A lone phenylalanine, the only one in the sequence, lies in a helix near the end of this target, an archaeal prefoldin beta subunit. Around it are leucines, tyrosines and glutamines, a mixture of greasy and hydrogen-bonding surface.

The target: MVELNLTPHLQEKLEQAQKLQGELEVIVAQRYQLEVSLKEVEKSLEELEKVGDDAPIYKHVGSILVRAKSKDEVKKELEEKKEMLELRIKAVQRQQELLQKKYEEIQREFAAAYGGGAVSG

The starting nanobody: DVQLVESGGGSVQAGGSLRLSCAASGRTSSLRAMAWFRQAPGKEREFVVAINWILGTPSYADSVKGRFTISVDNAKDTVYLQMNSLKPEDTAVYYCAAGRLIFYVAPAYDYWGLGTQVTVSS

Backbone model:
């Protein structure tokens, strides 16, 4: 694509596409990390349900391990974390969708300029 | 130096399946996009599918949606195209291409393989 004799308009659009692709890659990485964290919380909630109400439960507080006051305390904390992660994932998904739509518009402009008939479907 | 080598082409009857591979040697991190194009005799190359190695979400031509599936193996720098429910109109030389950005037009891609023939008989 480097040597296509781009108009000033299409050159600007190419630069925008490069930026959007970079932003999309960052957003996808963020979403992945949030989804991994969500899966870890869901696994912890699943395992917590197998534990008796009176069993000793320990949680990480930074680099130390602290005994929790109750199963219900840990469950509440994990449920709050789950909800926060779900909200953050939804926000990142909406941002990703917006960026993808902008990128697709540029793709359509290039298809129209350089032989959109070669792209079927 | 980037080289793309396609394999897996062949002859199959309508309704059959084939799996194409594209091995990319010398790929740099700037080559985010991998695509398959195809060219039937007397026609221009047409877009089939593309994928960004990082984004992972493929873009399919409407004519192949639901029948073709692209996947990647980052450890081997290899892209696969699973082609199911093949039709005679899928007969073409299939080319693997690599570039920096995903576009639906052939001039957007900097590197090309030599192609692999797919023939679907009725």
């Amino acid at each position: 694509m480097v040597e296509l004799n781009l108009t000033p308009h299409l050159q600007e659009k190419l630069e925008q596409a490069q930026k959007l692709q970079g932003e999309l890659e960052v957003i996808v990485a963020q979403r992945y990390q949030l989804e991994v964290s969500l899966k870890e919380v869901e696994k912890s909630l699943e395992e917590l349900e197998k534990v008796g109400d009176d069993a000793p439960i320990y949680k990480h507080v930074g680099s130390i391990l602290v005994r929790a006051k109750s199963k219900d305390e840990v469950k509440k904390e994990l449920e709050e974390k789950k909800e926060m992660l779900e909200l953050r994932i939804k926000a990142v998904q909406r941002q990703q969708e917006l960026l993808q739509k902008k990128y697709e518009e540029i793709q359509r402009e290039f298809a129209a300029a350089y032989g959109g008939g070669a792209v079927s479907g | 130096d980037v080289q793309l080598v396609e394999s897996g082409g062949g002859s199959v009857q309508a309704g059959g399946s084939l799996r194409l591979s594209c091995a990319a040697s010398g790929r740099t991190s700037s080559l985010r996009a991998m695509a398959w194009f195809r060219q039937a005799p007397g026609k221009e190359r047409e877009f089939v599918v593309a994928i960004n190695w990082i984004l992972g979400t493929p873009s399919y031509a409407d004519s192949v949606k639901g029948r073709f599936t692209i996947s990647v193996d980052n450890a081997k720098d290899t892209v696969y195209l699973q082609m199911n429910s093949l039709k005679p109109e899928d007969t073409a030389v299939y080319y693997c291409a690599a570039g920096r950005l995903i576009f639906y037009v052939a001039p957007a891609y900097d590197y090309w393989g030599l192609g692999t023939q797919v023939t679907v008989s009725s």

Residues are numbered sequentially along each chain, without an antibody numbering scheme. Every structure and every effect on binding here is a computed judgment, and none is measured. Each round makes substitutions in the incumbent, the best design so far, and is compared with it.

At the outset, the binder's CDR1 and CDR2 loops meet the target around Gln21 and Glu25, while CDR3 reaches from Leu14 across to Gln107 and Phe110.

Are Arg100Lys and Tyr109Met, both in CDR3, deleterious to binding? No, they are predicted to be advantageous, and both are carried forward. The binder's position 100 hydrogen-bonds to target Gln21 through the backbone, which lysine preserves, and position 109 has no lasting contact either way. The pose shifts: binder Ile54 gains target Gln21 and Leu24, Leu55 trades Glu25 for Gln100, and Arg32 and Asn52 let go of Gln21. The benefit may come from this reseating.

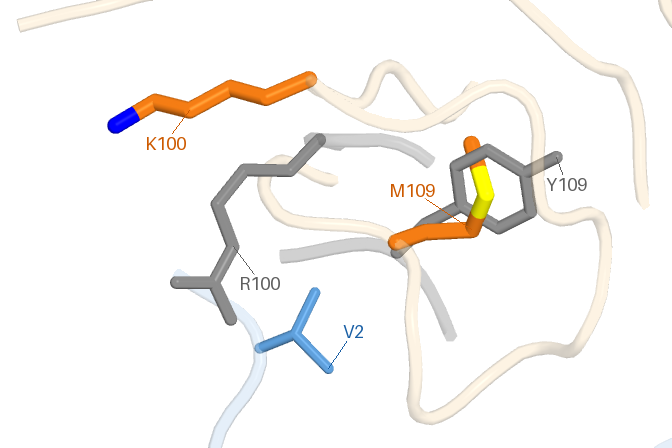
Arg100Lys and Tyr109Met are shown with target Val2, with old side chains gray, new ones orange and target residues blue. Only one of the repeated predictions is pictured each time, with dashes for its possible hydrogen bonds; the description keeps to bonds found in a majority of the models.

Would Phe103Leu and Ala108Met in CDR3 disrupt binding? No, modelled binding improves, and this becomes the incumbent. The binder's leucine keeps target Tyr103, Gln107 and Phe110 but gives up the phenylalanine's reach to Leu14, Ala17 and Ile106. Met108 packs against target Leu14 and Phe110, where alanine made no steady contact. The two flexible side chains may share this hydrophobic patch well, though neither can be credited alone.

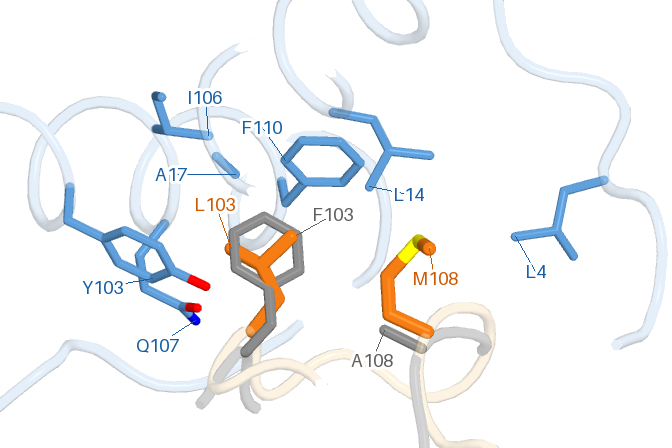
Phe103Leu and Ala108Met appear with target Leu14, Tyr103, Gln107 and Phe110.

Are Thr57Asp in CDR2 and Pro107Ser in CDR3 bad news? Yes, predicted binding suffers, and the incumbent stays. The binder's position 57 has no steady contact before or after. Its Pro107 rests against target Leu4 and Tyr114, whereas serine only grazes Val2 and Leu4. Losing a nonpolar ring that also stiffens the loop is a plausible cause.

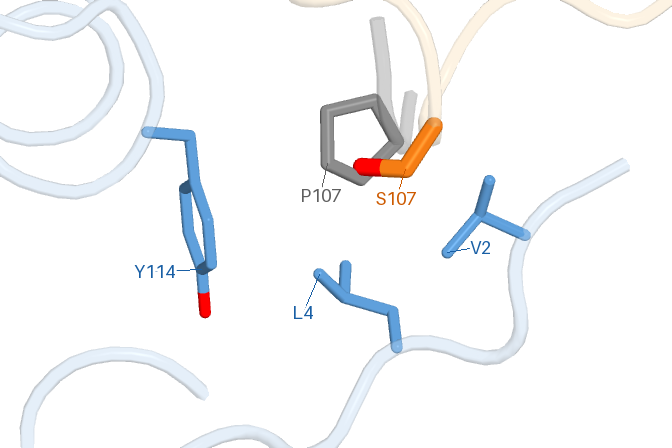
Pro107Ser appears with target Val2, Leu4 and Tyr114.

What is the impact of Leu55Thr and Ser59Tyr in CDR2? Negative, by the prediction, so neither is kept. The shorter threonine touches target Leu24 instead of Gln100. Tyrosine packs against target Glu104 and Val119 but forfeits the serine's hydrogen bond to the Ser120 backbone. The new packing apparently fails to repay what is lost.

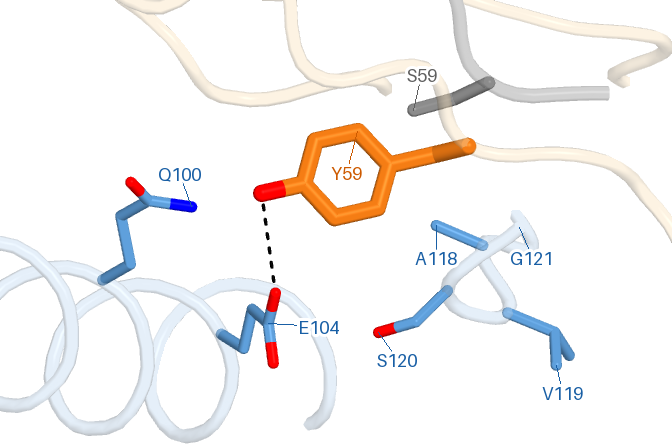
Ser59Tyr appears with target Glu104, Val119 and Ser120.

Are Ile54Val in CDR2 and Tyr104Gly in CDR3 deleterious? Yes, computed binding weakens, and both are dropped. Valine retains target Glu25 but loses the isoleucine's contacts with Gln21 and Leu24. The binder's backbone hydrogen bond from position 104 to target Gln107 also disappears, perhaps because glycine loosens the loop. New hydrogen bonds from binder Asn52 to target Gln21 and Glu25 do not seem to compensate.

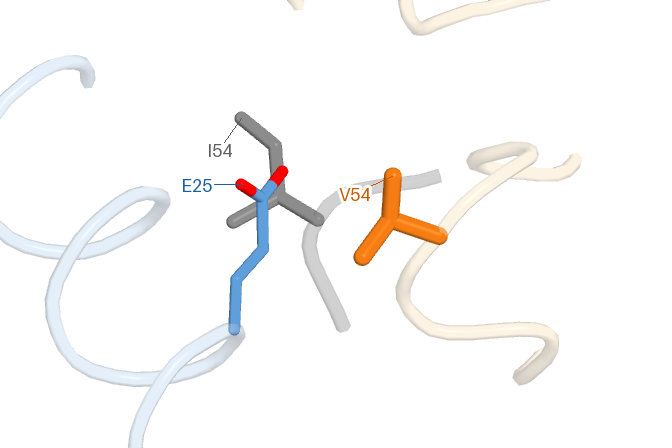
Ile54Val appears with target Glu25, with the old binder laid onto the new pose.

Would Leu103Lys and Val105Gly in CDR3 disrupt binding? Yes, severely in the prediction, and the incumbent stands. The variant cannot be placed on the target with confidence. In the incumbent, both side chains press on target Phe110, and the valine also covers Ala111 and Tyr114. Bringing a charge to this greasy surface while removing a neighboring side chain probably undoes the grip.

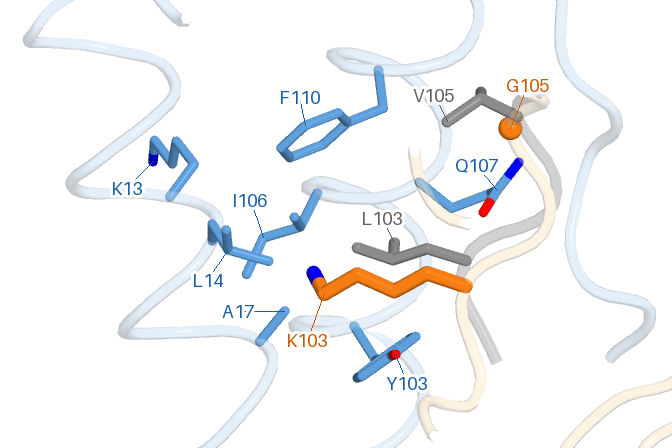
Leu103Lys and Val105Gly are laid onto the earlier design's pose, with target Tyr103, Gln107 and Phe110.

Is Trp53Leu in CDR2, with Gly99Ala and Ile102Ala in CDR3, bad news? No, good news: predicted binding rises, and all three enter the incumbent. The binder's positions 53 and 99 make no steady contact in either form. Ala102 keeps the packing on target Tyr103 and the backbone hydrogen bonds to Gln21 and Tyr103, and adds one to Gln107, while binder Tyr104 loses its own bond there. A small side chain may let the backbone settle among these polar groups, though its contribution is not isolated.

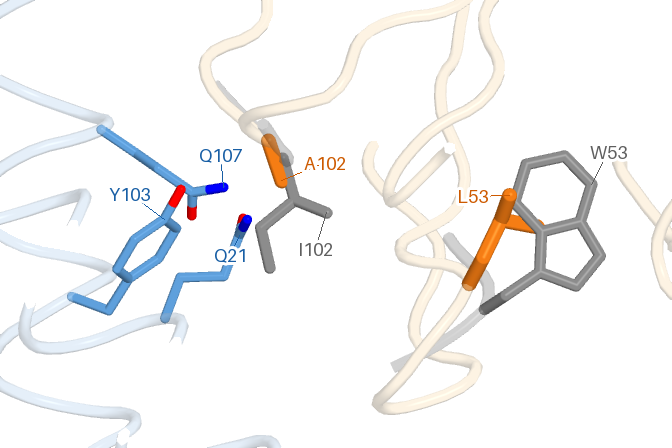
Ile102Ala and Trp53Leu appear with target Gln21, Tyr103 and Gln107.

How do Arg32Tyr in CDR1 and Asp110Met in CDR3 affect binding? Negatively, according to the model, and they are discarded. Tyrosine still packs on target Gln21, but the arginine's salt bridge to Glu25 becomes an ordinary hydrogen bond. The binder's Asp110 only brushed target Met1, and methionine finds no steady partner. The lost charge pair is a likely cost, as is binder Leu101 slipping off target Ala17 and Gln21.

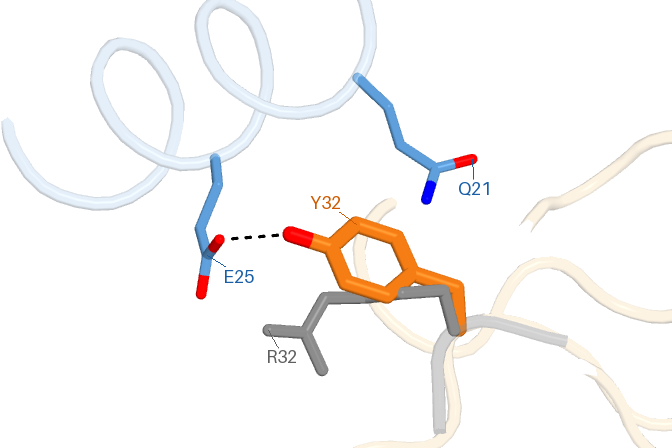
Arg32Tyr appears with target Gln21 and Glu25.

Are Arg32Lys in CDR1 and Tyr104Ile in CDR3 deleterious? No, they are predicted to be about neutral, so the incumbent remains. Lysine preserves the salt bridge to target Glu25 and the packing on Gln21, suggesting that either positive side chain serves. Isoleucine makes backbone hydrogen bonds to target Gln107 and Ala118, where tyrosine hardly engaged, but binder Ala102 loses its bond to Gln107. Gains and losses may cancel.

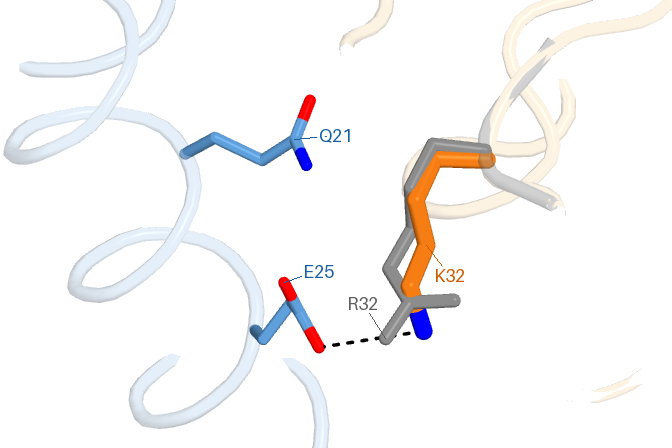
Arg32Lys appears with target Gln21 and Glu25.

Would Ile54Thr in CDR2 and Leu103Gly in CDR3 disrupt binding? Yes, predicted binding falls steeply, and neither survives. No reliable pose emerges. The incumbent's Ile54 lies against target Glu25 and Val28, and its Leu103 against Ala17, Gln107 and Phe110. Threonine offers less nonpolar surface and glycine has no side chain, so both patches probably lose support.

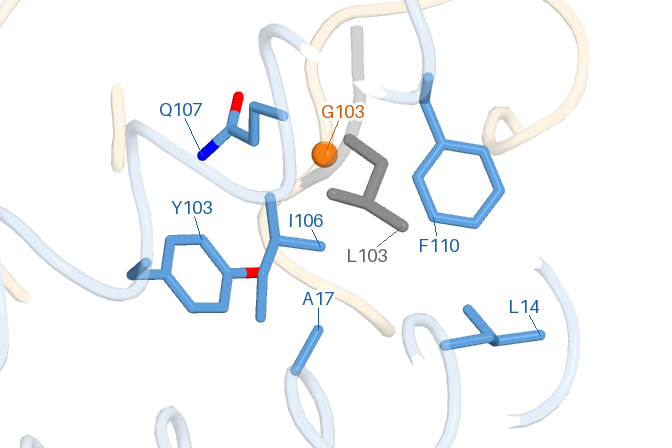
Leu103Gly appears with target Ala17, Gln107 and Phe110.

Are Arg32Asn in CDR1 and Leu103Ser in CDR3 bad news? Yes, modelled binding suffers badly, and the incumbent holds. Asparagine hydrogen-bonds to target Glu25 but cannot form a salt bridge. Serine hydrogen-bonds to target Gln107 but abandons the leucine's packing, including that on Ala17 and Phe110. Hydrogen bonds seem poor replacements here for a charge pair and hydrophobic contact.

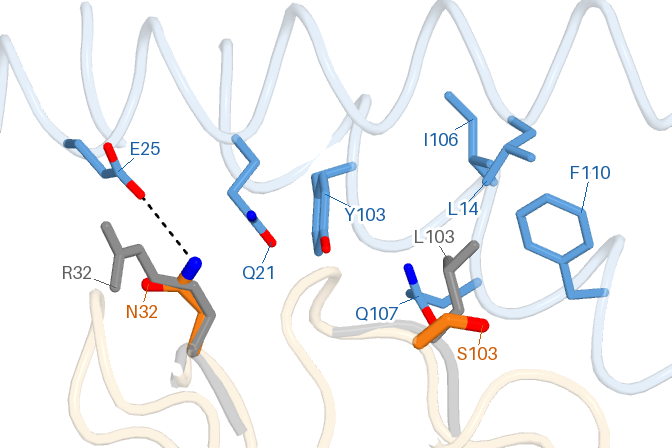
Leu103Ser and Arg32Asn appear with target Gln21, Glu25, Gln107 and Phe110.

What is the impact of Leu55Ile in CDR2 and Leu103Arg in CDR3? Strongly negative, in the prediction, and both are rejected. The model finds no convincing placement. The incumbent's Leu55 spans target Leu24, Gln96 and Gln100, a fit that isoleucine's different branching could disturb. The likelier culprit is arginine, which, like lysine earlier, puts a charge where leucine met target Phe110.

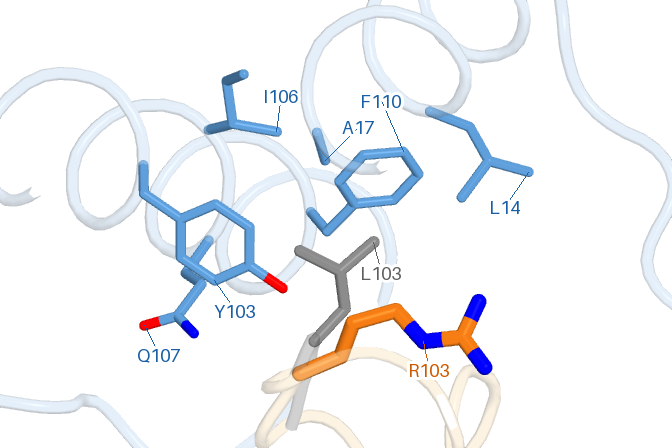
Leu103Arg appears with target Ala17, Gln107 and Phe110.

Are Ile54Val in CDR2 and Leu101Pro in CDR3 deleterious? Yes, the computed loss is large, and the incumbent is unchanged. Valine keeps target Glu25 but misses Val28. The binder's Leu101 lies along target Ala17, Gln18 and Gln21, whereas proline touches only Leu14. Proline also constrains the backbone, which may explain why neighboring Ala102 loses its hydrogen bond to target Gln107.

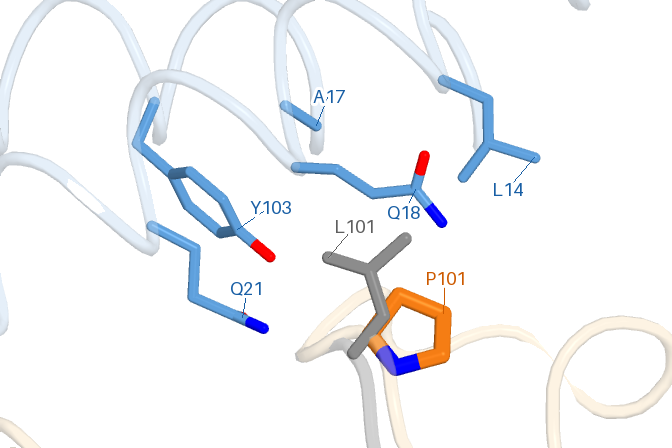
Leu101Pro appears with target Leu14, Ala17, Gln18 and Gln21.

Would Ile54Lys in CDR2, with Leu103Val and Tyr104His in CDR3, disrupt binding? Yes, predicted binding declines, and none is adopted. Lysine packs on target Glu25 without forming a salt bridge and loses Val28. Valine holds target Phe110 but not Ala17 or Gln107. Histidine packs on Gln107 and bonds to it through the backbone, while binder Ala102 loses that bond. The decline is milder than in the other rounds that replace Leu103, perhaps because valine is still hydrophobic.

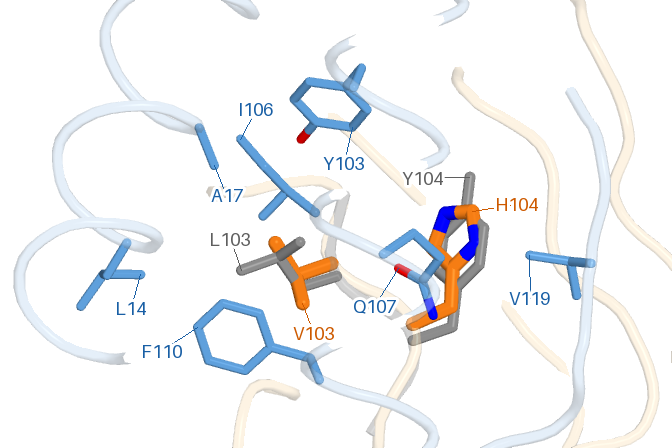
Leu103Val and Tyr104His appear with target Ala17, Gln107 and Phe110.

Are Arg32Tyr in CDR1, Ile54Thr in CDR2 and Asp110Asn in CDR3 bad news? Yes, binding is expected to suffer, and the incumbent stays. Threonine keeps the contacts with target Glu25 and Val28, and asparagine skims Met1 just as aspartate did. Tyrosine packs on target Gln21 and Glu25 but lacks the salt bridge, again the most visible loss.

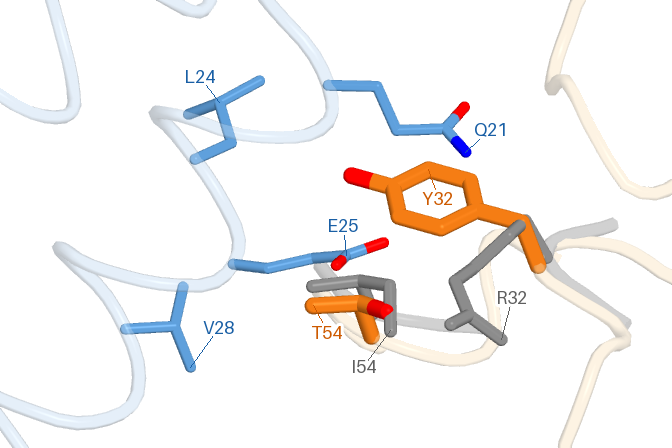
Arg32Tyr and Ile54Thr appear with target Gln21, Glu25 and Val28.

The best design overall comes from the seventh round and carries Trp53Leu, Gly99Ala, Arg100Lys, Ile102Ala, Phe103Leu, Ala108Met and Tyr109Met. It is predicted to bind far better than the start, with a confidently modelled interface.

Its sequence: DVQLVESGGGSVQAGGSLRLSCAASGRTSSLRAMAWFRQAPGKEREFVVAINLILGTPSYADSVKGRFTISVDNAKDTVYLQMNSLKPEDTAVYYCAAAKLALYVAPMMDYWGLGTQVTVSS

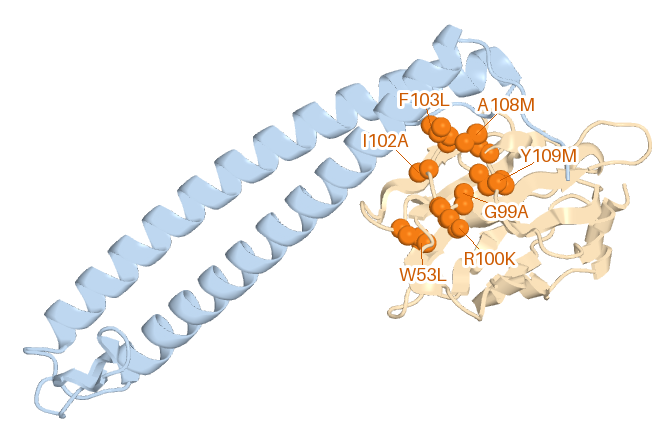
The whole final complex has the target in pale blue, the binder in pale orange and the side chains that differ from the start as orange spheres.

What does this target want from a binder? The predictions favor hydrophobic cover around target Phe110, supplied by binder Leu103 and Val105, with Leu101 along target Ala17, Gln18 and Gln21, and Pro107 against Leu4. They favor a CDR3 backbone able to hydrogen-bond to target Gln21, Tyr103 and Gln107, for which alanine at binder position 102 is enough. Opposite target Glu25 they favor arginine or lysine at binder position 32, accompanied by nonpolar Ile54 and Leu55 over target Val28 and Leu24.

The predictions most strongly disfavor variants with a charged or polar residue or glycine at binder position 103, or proline at 101. Designs that remove the positive charge at 32 or replace Ile54 also fare worse. Because substitutions always come in groups, the patterns that recur across rounds deserve the most weight.